Designing a minibinder against FlhD

The target is the flagellar transcriptional regulator FlhD, which helps control the expression of bacterial flagellar genes. Its binding site is mostly helical, with methionine, leucine, alanine, proline and valine side chains lying among polar and charged ones.

Target sequence: MNSSQILAEIREANMSYLMLAQALLRTDRAAALERLGIAEEAAYLIEHMSPPQLVKVASGNTLLCRIRLSDDLVWELITHHGSARDALAAGSAGDRRAA

Starting binder, 93 residues long: SPDAREVIRSIPKVMKIILGLLGAEEGIKKVEKAAEKYKRTGSVSEFVKDFREIVELLKEVADSAEDPNSFDVRLGYVFYEASLEDIRYLEQQ

Structure prediction before any mutation:
């Protein structure tokens, strides 16, 4: 896979993320904020973007979405110290810390 | 245009999610066929034609839902409106 193909994949992932995020925000803003983990100002901007604006934002060289799992959960999943269920439960608690 | 291509490449992924939430198997199949045809032809106008049918099916499925206030149905209507905006944008390309 060359650099051009990698950038194309990033843009597609970003665009799909933004389209879904926008639909969620337009459906139930409070629920979408919880699901997306984004600031209210970012949510307002995404909610009101036109298709060409979404494309422009998606066109960066960096993925817009990020892993929201806590470092503790990622470490537990990598090391297999507990069941996947236990690791997922710990991660839910960790996400609250950033707020 | 490259912008139109990016919109078209992402629509099938999101629409299949929403149709799946609504249990609309026929719609999912139509989306897959439209995406495959676009990969072969690159034709924006043909995709818009196919997509318009899918968007109307989405509305019909949402209209027929047993619980019109469910999150999934409300999301369906929201994406129906967003899809009309996408169509208007693509028709200008």
């Amino acid at each position: 896979m060359n650099s051009s193909q990698i950038l194309a994949e990033i843009r597609e992932a970003n665009m799909s993320y933004l389209m879904l995020a926008q639909a969620l925000l337009r459906t139930d803003r409070a629920a979408a904020l919880e699901r997306l983990g984004i600031a209210e100002e970012a949510a307002y901007l995404i909610e009101h973007m036109s298709p060409p604006q979404l494309v422009k934002v998606a066109s960066g060289n960096t993925l817009l979405c990020r892993i929201r799992l806590s470092d503790d959960l990622v470490w537990e999943l990598i090391t297999h110290h507990g069941s996947a269920r236990d690791a997922l439960a710990a991660g839910s608690a960790g996400d609250r810390r950033a707020a | 245009s490259p912008d139109a291509r990016e919109v078209i490449r992402s629509i099938p992924k999101v629409m299949k999610i929403i149709l799946g939430l609504l249990g609309a198997e026929e719609g999912i199949k139509k989306v897959e066929k439209a995406a495959e045809k676009y990969k072969r032809t690159g034709s924006v106008s043909e995709f818009v034609k196919d997509f318009r049918e899918i968007v109307e099916l989405l509305k019909e499925v949402a209209d027929s839902a047993e619980d019109p206030n469910s999150f999934d149905v409300r999301l369906g209507y929201v994406f129906y409106e967003a899809s009309l905006e996408d169509i208007r944008y693509l028709e200008q390309q």

All structures and effects here come from structure prediction, with no binding measured. Each mutant is made from the best design so far, called the parent, and is compared with it.

What does Glu85→Ser, in the binder's fourth helix, do to the starting design? Predicted affinity decreases. Glu85 forms a salt bridge with target Arg26 and rests against target Pro51. Serine is short and uncharged, so it probably cannot replace either interaction, although the mutant's placement is too uncertain to confirm this.

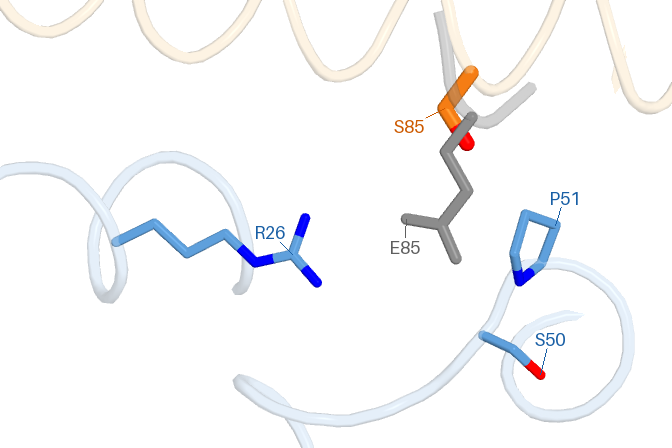
Glu85→Ser, with the old side chain in gray, the new one in orange, and target Arg26, Ser50 and Pro51 in blue. Each close-up shows one of several predicted models, with close polar atoms joined by dashes; the text counts only contacts that most of the models share.

How does Phe71→Lys, earlier in the same helix, fare? It is predicted to be harmless but no help, so the parent stays. The ring lies against target Leu24, Thr27, Asp28 and Arg35, whereas lysine forms a salt bridge with Asp28. The charge pair may make up for the lost packing.

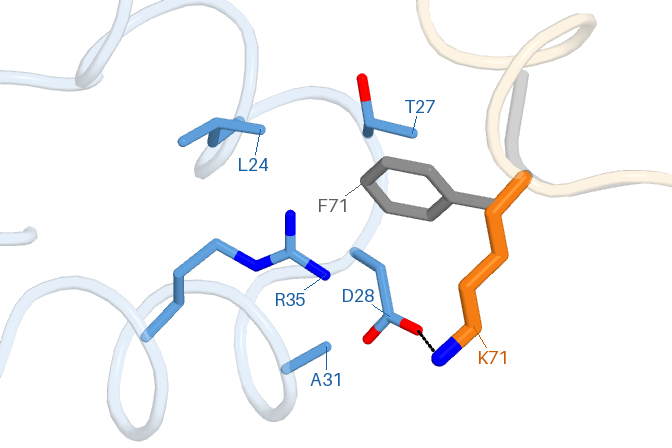
Phe71→Lys beside target Leu24, Thr27, Asp28 and Arg35.

What about Val7→Ile + Arg74→Glu, in the first and fourth helices? Predicted affinity decreases sharply, and no reliable binding position emerges. In the parent, Val7 touches target Met19 and Arg74 hydrogen-bonds to the backbone of target Thr27. Glutamate cannot donate that bond and isoleucine adds bulk, so either could contribute.

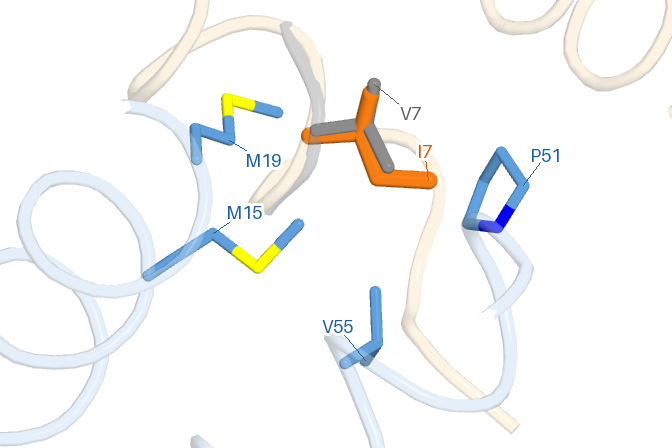
Val7→Ile, overlaid on the parent's pose, near target Met15, Met19 and Val55.

Does Lys13→Tyr, in the first helix, make a difference? Predicted affinity is essentially unchanged, and the parent is kept. A salt bridge with target Glu12 gives way to packing against target Ser16. Binder Phe79 also gains contact with target Met19 while binder Val14 leaves Ser16, and these exchanges seem to balance.

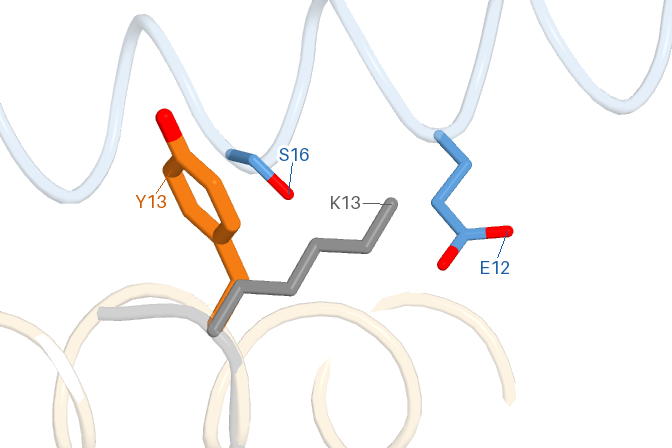
Lys13→Tyr beside target Glu12 and Ser16.

What happens with Lys13→His + Phe71→Ile? This mutant is predicted to bind much more weakly, and its position is uncertain. Each site has tolerated a replacement that offered a new contact. Mostly neutral histidine and smaller isoleucine may give up the target Glu12 salt bridge and the packing around target Leu24 without such compensation.

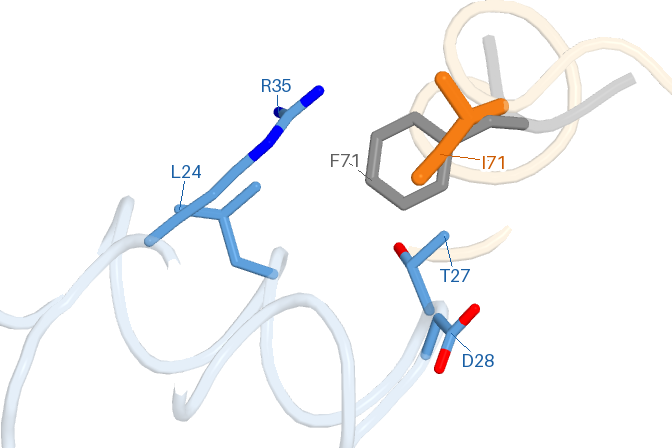
Phe71→Ile with target Leu24, Thr27, Asp28 and Arg35.

How do the neighboring replacements Arg74→Lys + Leu75→Lys turn out? They are predicted to be very harmful, leaving no dependable model of the complex. Leu75 sits against target Ala23, Leu24 and Thr27, a largely nonpolar patch where burying a charge is probably costly. Lysine at 74 keeps arginine's charge but may miss its backbone hydrogen bond.

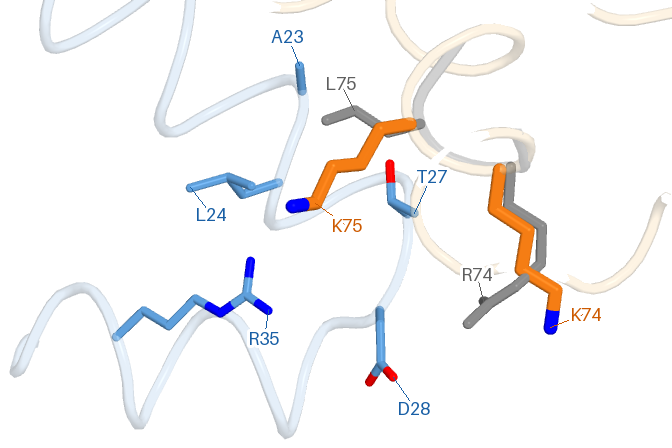
Arg74→Lys + Leu75→Lys, overlaid on the parent's pose, near target Ala23, Leu24 and Thr27.

What follows from Ser10→Lys, in the first helix? Predicted affinity decreases greatly. The small serine nestles among target Met15, Ser16 and Met19 and hydrogen-bonds to Ser16. The mutant's contacts are unresolved, but a long, charged side chain plausibly crowds this close approach.

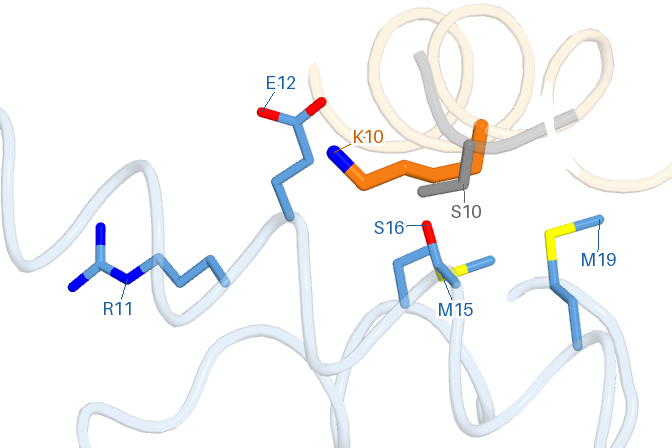
Ser10→Lys among target Glu12, Met15, Ser16 and Met19.

What do two aromatic residues, Glu6→Trp + Val14→Tyr, bring to that helix? The mutant is predicted to bind far more weakly and cannot be placed with confidence. In the parent, Glu6 touches target Val55, and Val14 fits against target Ser16, Met19 and Leu20. Tyrosine may be too large for valine's space, though tryptophan could also be responsible.

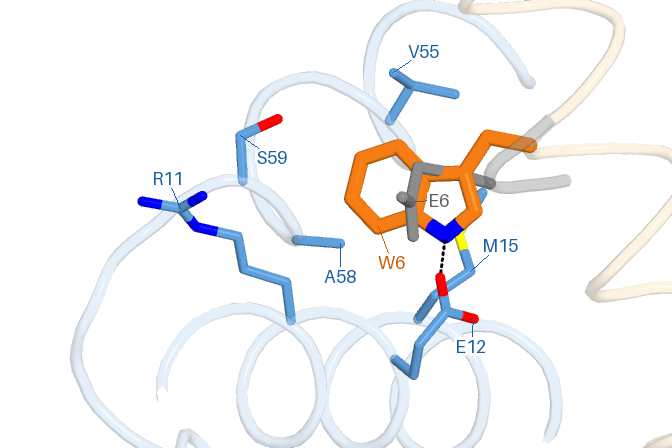
Glu6→Trp near target Arg11, Met15 and Val55.

And Glu6→Asp + Arg74→Ile? Predicted affinity decreases steeply, with no clear bound arrangement. Aspartate may fall short of target Val55, and isoleucine's side chain cannot hydrogen-bond to target Thr27. The pairing leaves their separate effects unknown.

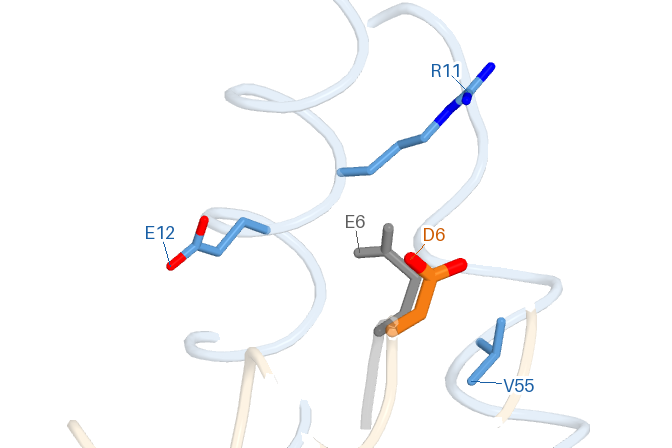
Glu6→Asp, overlaid on the parent's pose, near target Arg11, Glu12 and Val55.

Where does Ser10→Asn + Lys13→His lead? The combination is predicted to be very harmful, and its contacts cannot be read reliably. Asparagine is polar like serine but may be too bulky beside target Ser16, while histidine probably weakens the attraction to target Glu12.

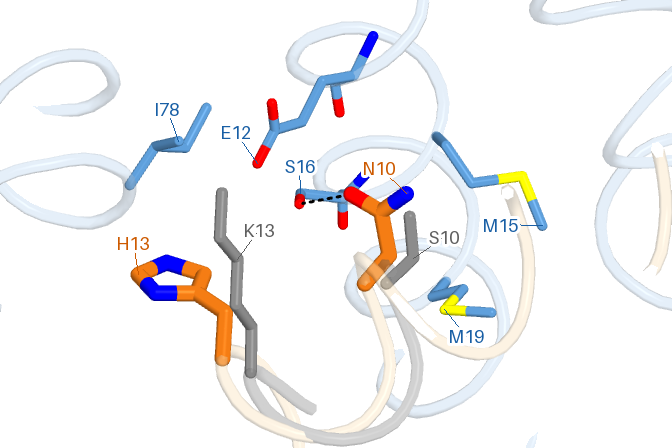
Ser10→Asn + Lys13→His with target Glu12, Met15, Ser16 and Met19.

What does the charge reversal Glu85→Lys do? The mutant is predicted to bind more weakly. Glutamate pairs with target Arg26, whereas lysine makes no lasting contact with the target. Together with the serine result, this suggests that the negative charge is what position 85 contributes.

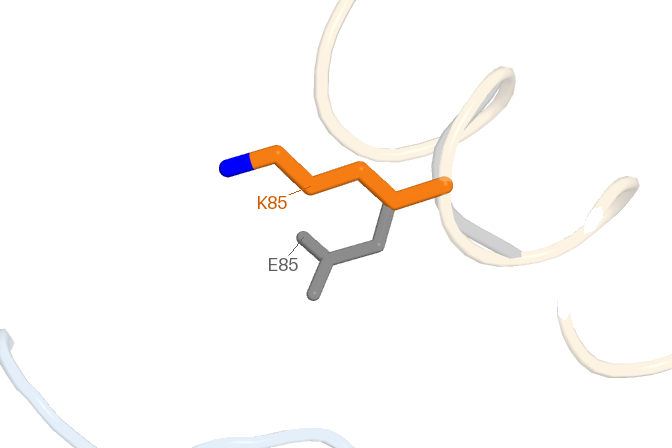
Glu85→Lys, with the parent overlaid on the mutant's pose and no target residue near enough to draw.

What is the effect of Arg74→Thr alone? Predicted affinity decreases sharply, and the binder's placement becomes doubtful. Threonine can donate a hydrogen bond but is probably too short to reach the backbone of target Thr27. Losing arginine may therefore account for much of the harm in the earlier pairs that replaced it.

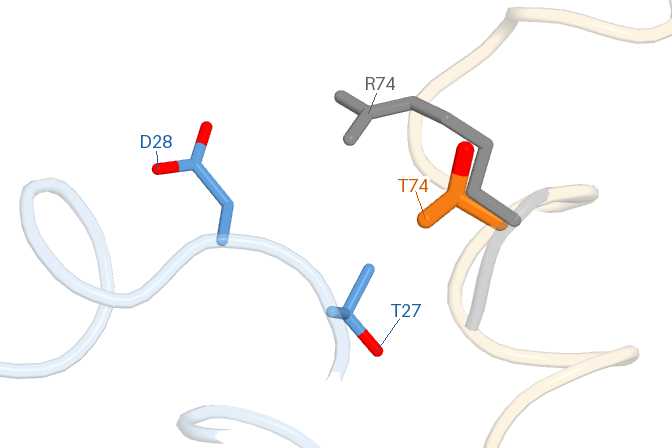
Arg74→Thr, overlaid on the parent's pose, near target Thr27 and Asp28.

How about Leu75→Asn, one position along? It is predicted to be very harmful. No trustworthy pose is available, but asparagine is close to leucine in size and much more polar, which suggests that the patch at target Ala23 and Leu24 needs a hydrophobic partner.

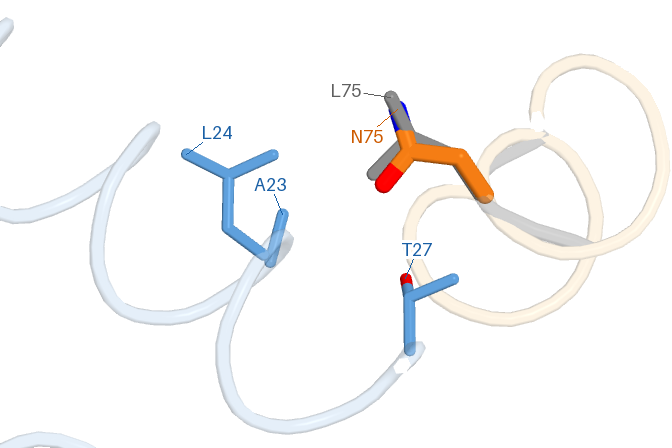
Leu75→Asn, overlaid on the parent's pose, near target Ala23, Leu24 and Thr27.

What comes of Ile11→Trp + Phe51→Gly, in the first and third helices? Predicted affinity increases, and this mutant becomes the parent. Tryptophan touches target Met19 as isoleucine did, and its broad ring may cover the flexible methionine better. Position 51 has no stable target contact before or after, so the contacts do not explain its role, and neither replacement can take sole credit.

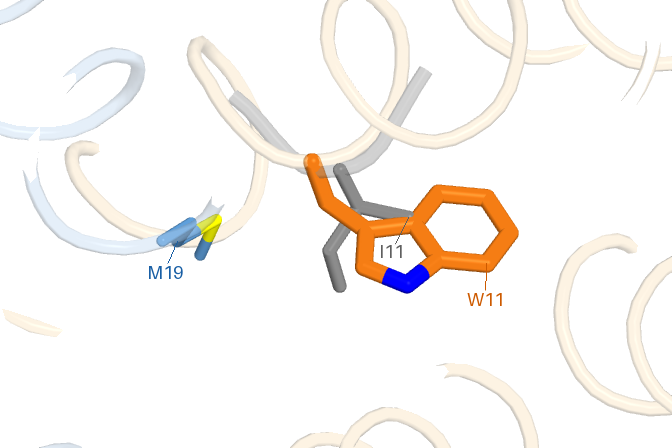
Ile11→Trp beside target Met19.

How does this parent respond to Asp3→Asn + Glu6→Tyr, near the start of the first helix? The mutant is predicted to bind more tightly, and both replacements carry forward. Position 3 stays against target Val55, while position 6 shifts from Val55 to target Arg11 and Met15. Binder Ser10 gains a hydrogen bond to the backbone of target Ser16, and binder Lys13 loses packing against target Glu12. The new contacts may help, as may shedding negative charge near Glu12.

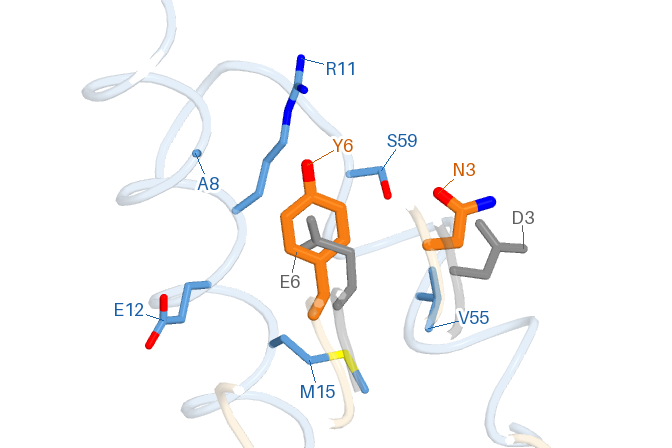
Asp3→Asn + Glu6→Tyr with target Arg11, Glu12, Met15 and Val55.

What does Arg74→Gln + Tyr89→Met do along the fourth helix? Predicted affinity decreases greatly. Glutamine only grazes target Thr27, where arginine made a hydrogen bond. Methionine keeps tyrosine's contacts with target Pro51 and Pro52 but misses Val55. Binder Tyr6 also loses target Met15, and binder Ser10 its bond to the target Ser16 backbone, hinting at a wider shift.

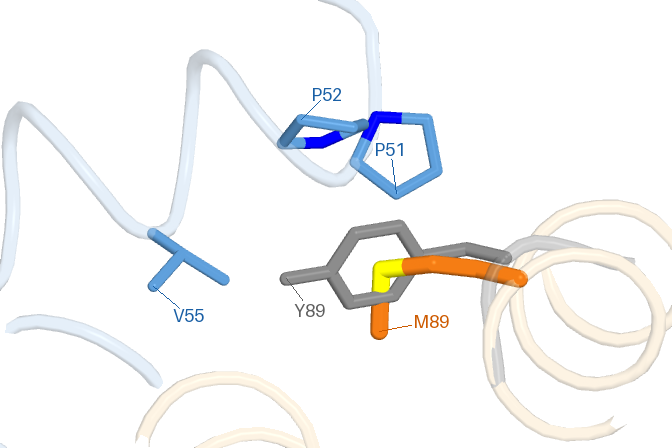
Tyr89→Met beside target Pro51, Pro52 and Val55.

What happens with Tyr6→Ile? It is predicted to be helpful, and the mutant becomes the parent. Isoleucine holds on to target Arg11 and Met15 and adds Val55, so a compact, branched hydrophobic side chain appears to fit between them better. Binder Ser10 loses its hydrogen bonds to target Ser16, which suggests they are dispensable.

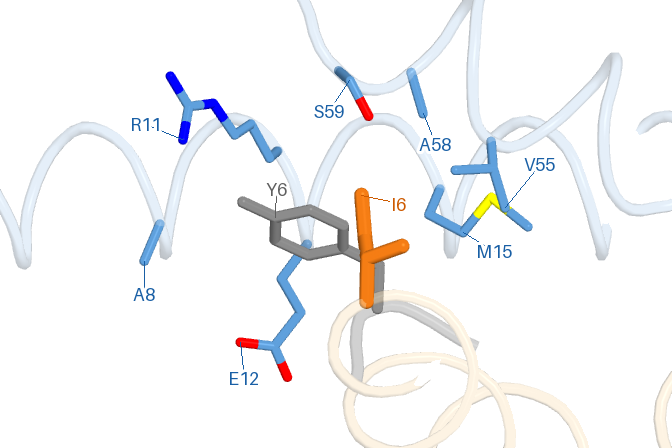
Tyr6→Ile among target Arg11, Met15 and Val55.

How does Ser10→Glu + Tyr89→Asn compare? It is predicted to bind far more weakly. In this parent, Ser10 hydrogen-bonds to the backbone of target Glu12. Glutamate bonds to target Ser16 instead but brings its negative charge close to Glu12, a likely repulsion. Asparagine merely brushes target Pro51, giving up tyrosine's packing against the prolines and Val55. The salt bridge from binder Glu85 to target Arg26 disappears, as does the packing of binder Arg9 on target Glu12 and of binder Val14 on target Met19.

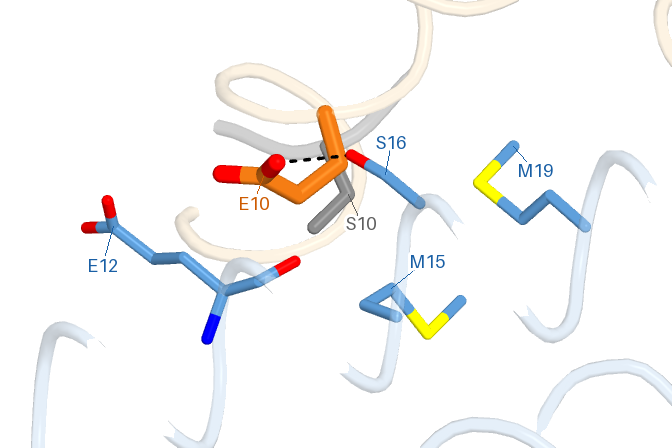
Ser10→Glu with target Glu12, Met15, Ser16 and Met19.

And what of Ser10→Glu + Val78→Ala? Predicted affinity decreases, so the parent stays. Glutamate again sits near the like charge of target Glu12. In the fourth helix, alanine retains valine's contacts with target Arg26 and Thr27 but loses Ala23, which binder Phe79 now touches. Binder Arg9 no longer packs against target Glu12, nor binder Tyr89 against target Val55. Both repulsion and thinner packing may contribute.

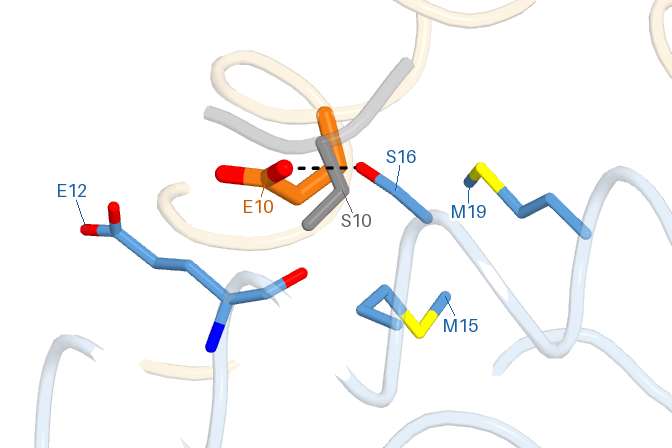
Ser10→Glu near target Glu12, Met15, Ser16 and Met19.

The best design of the series carries Asp3→Asn + Glu6→Ile + Ile11→Trp + Phe51→Gly. It is predicted to bind much more tightly than the starting design, and its interface is modelled with confidence.

Final sequence: SPNARIVIRSWPKVMKIILGLLGAEEGIKKVEKAAEKYKRTGSVSEFVKDGREIVELLKEVADSAEDPNSFDVRLGYVFYEASLEDIRYLEQQ

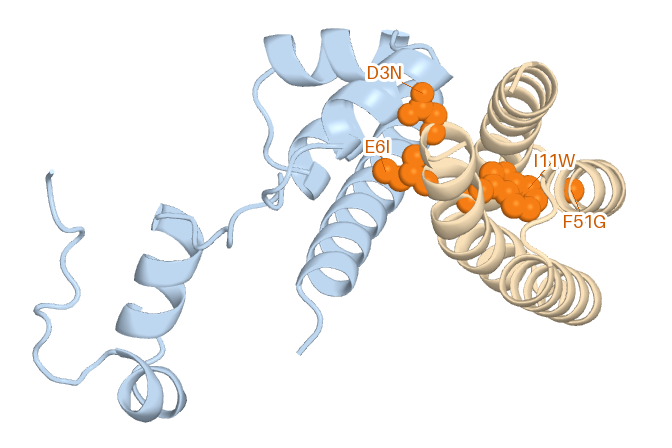
The whole final complex, with the target in pale blue, the binder in pale orange and the side chains that differ from the start as orange spheres.

On the binder's first helix, the predictions favor hydrophobic side chains around a small serine. Ile6 spans target Arg11, Met15 and Val55, Trp11 and Val14 cover target Met19, and Ser10 fits close to the target backbone. Trp11 and Asn3 are supported only as members of pairs. Binder Arg9 and Lys13 meet the charge of target Glu12, although position 13 also accepts tyrosine.

On the fourth helix, they favor arginine at 74 to reach the target Thr27 backbone, hydrophobic residues at 75 and 78 around target Ala23, glutamate at 85 opposite target Arg26, and probably tyrosine at 89 against the target's prolines. Position 71 accepts either phenylalanine or lysine. The changes to avoid, on these predictions, are replacing Arg74, making position 75 polar, removing the negative charge at 85, and putting a larger or charged side chain at 10.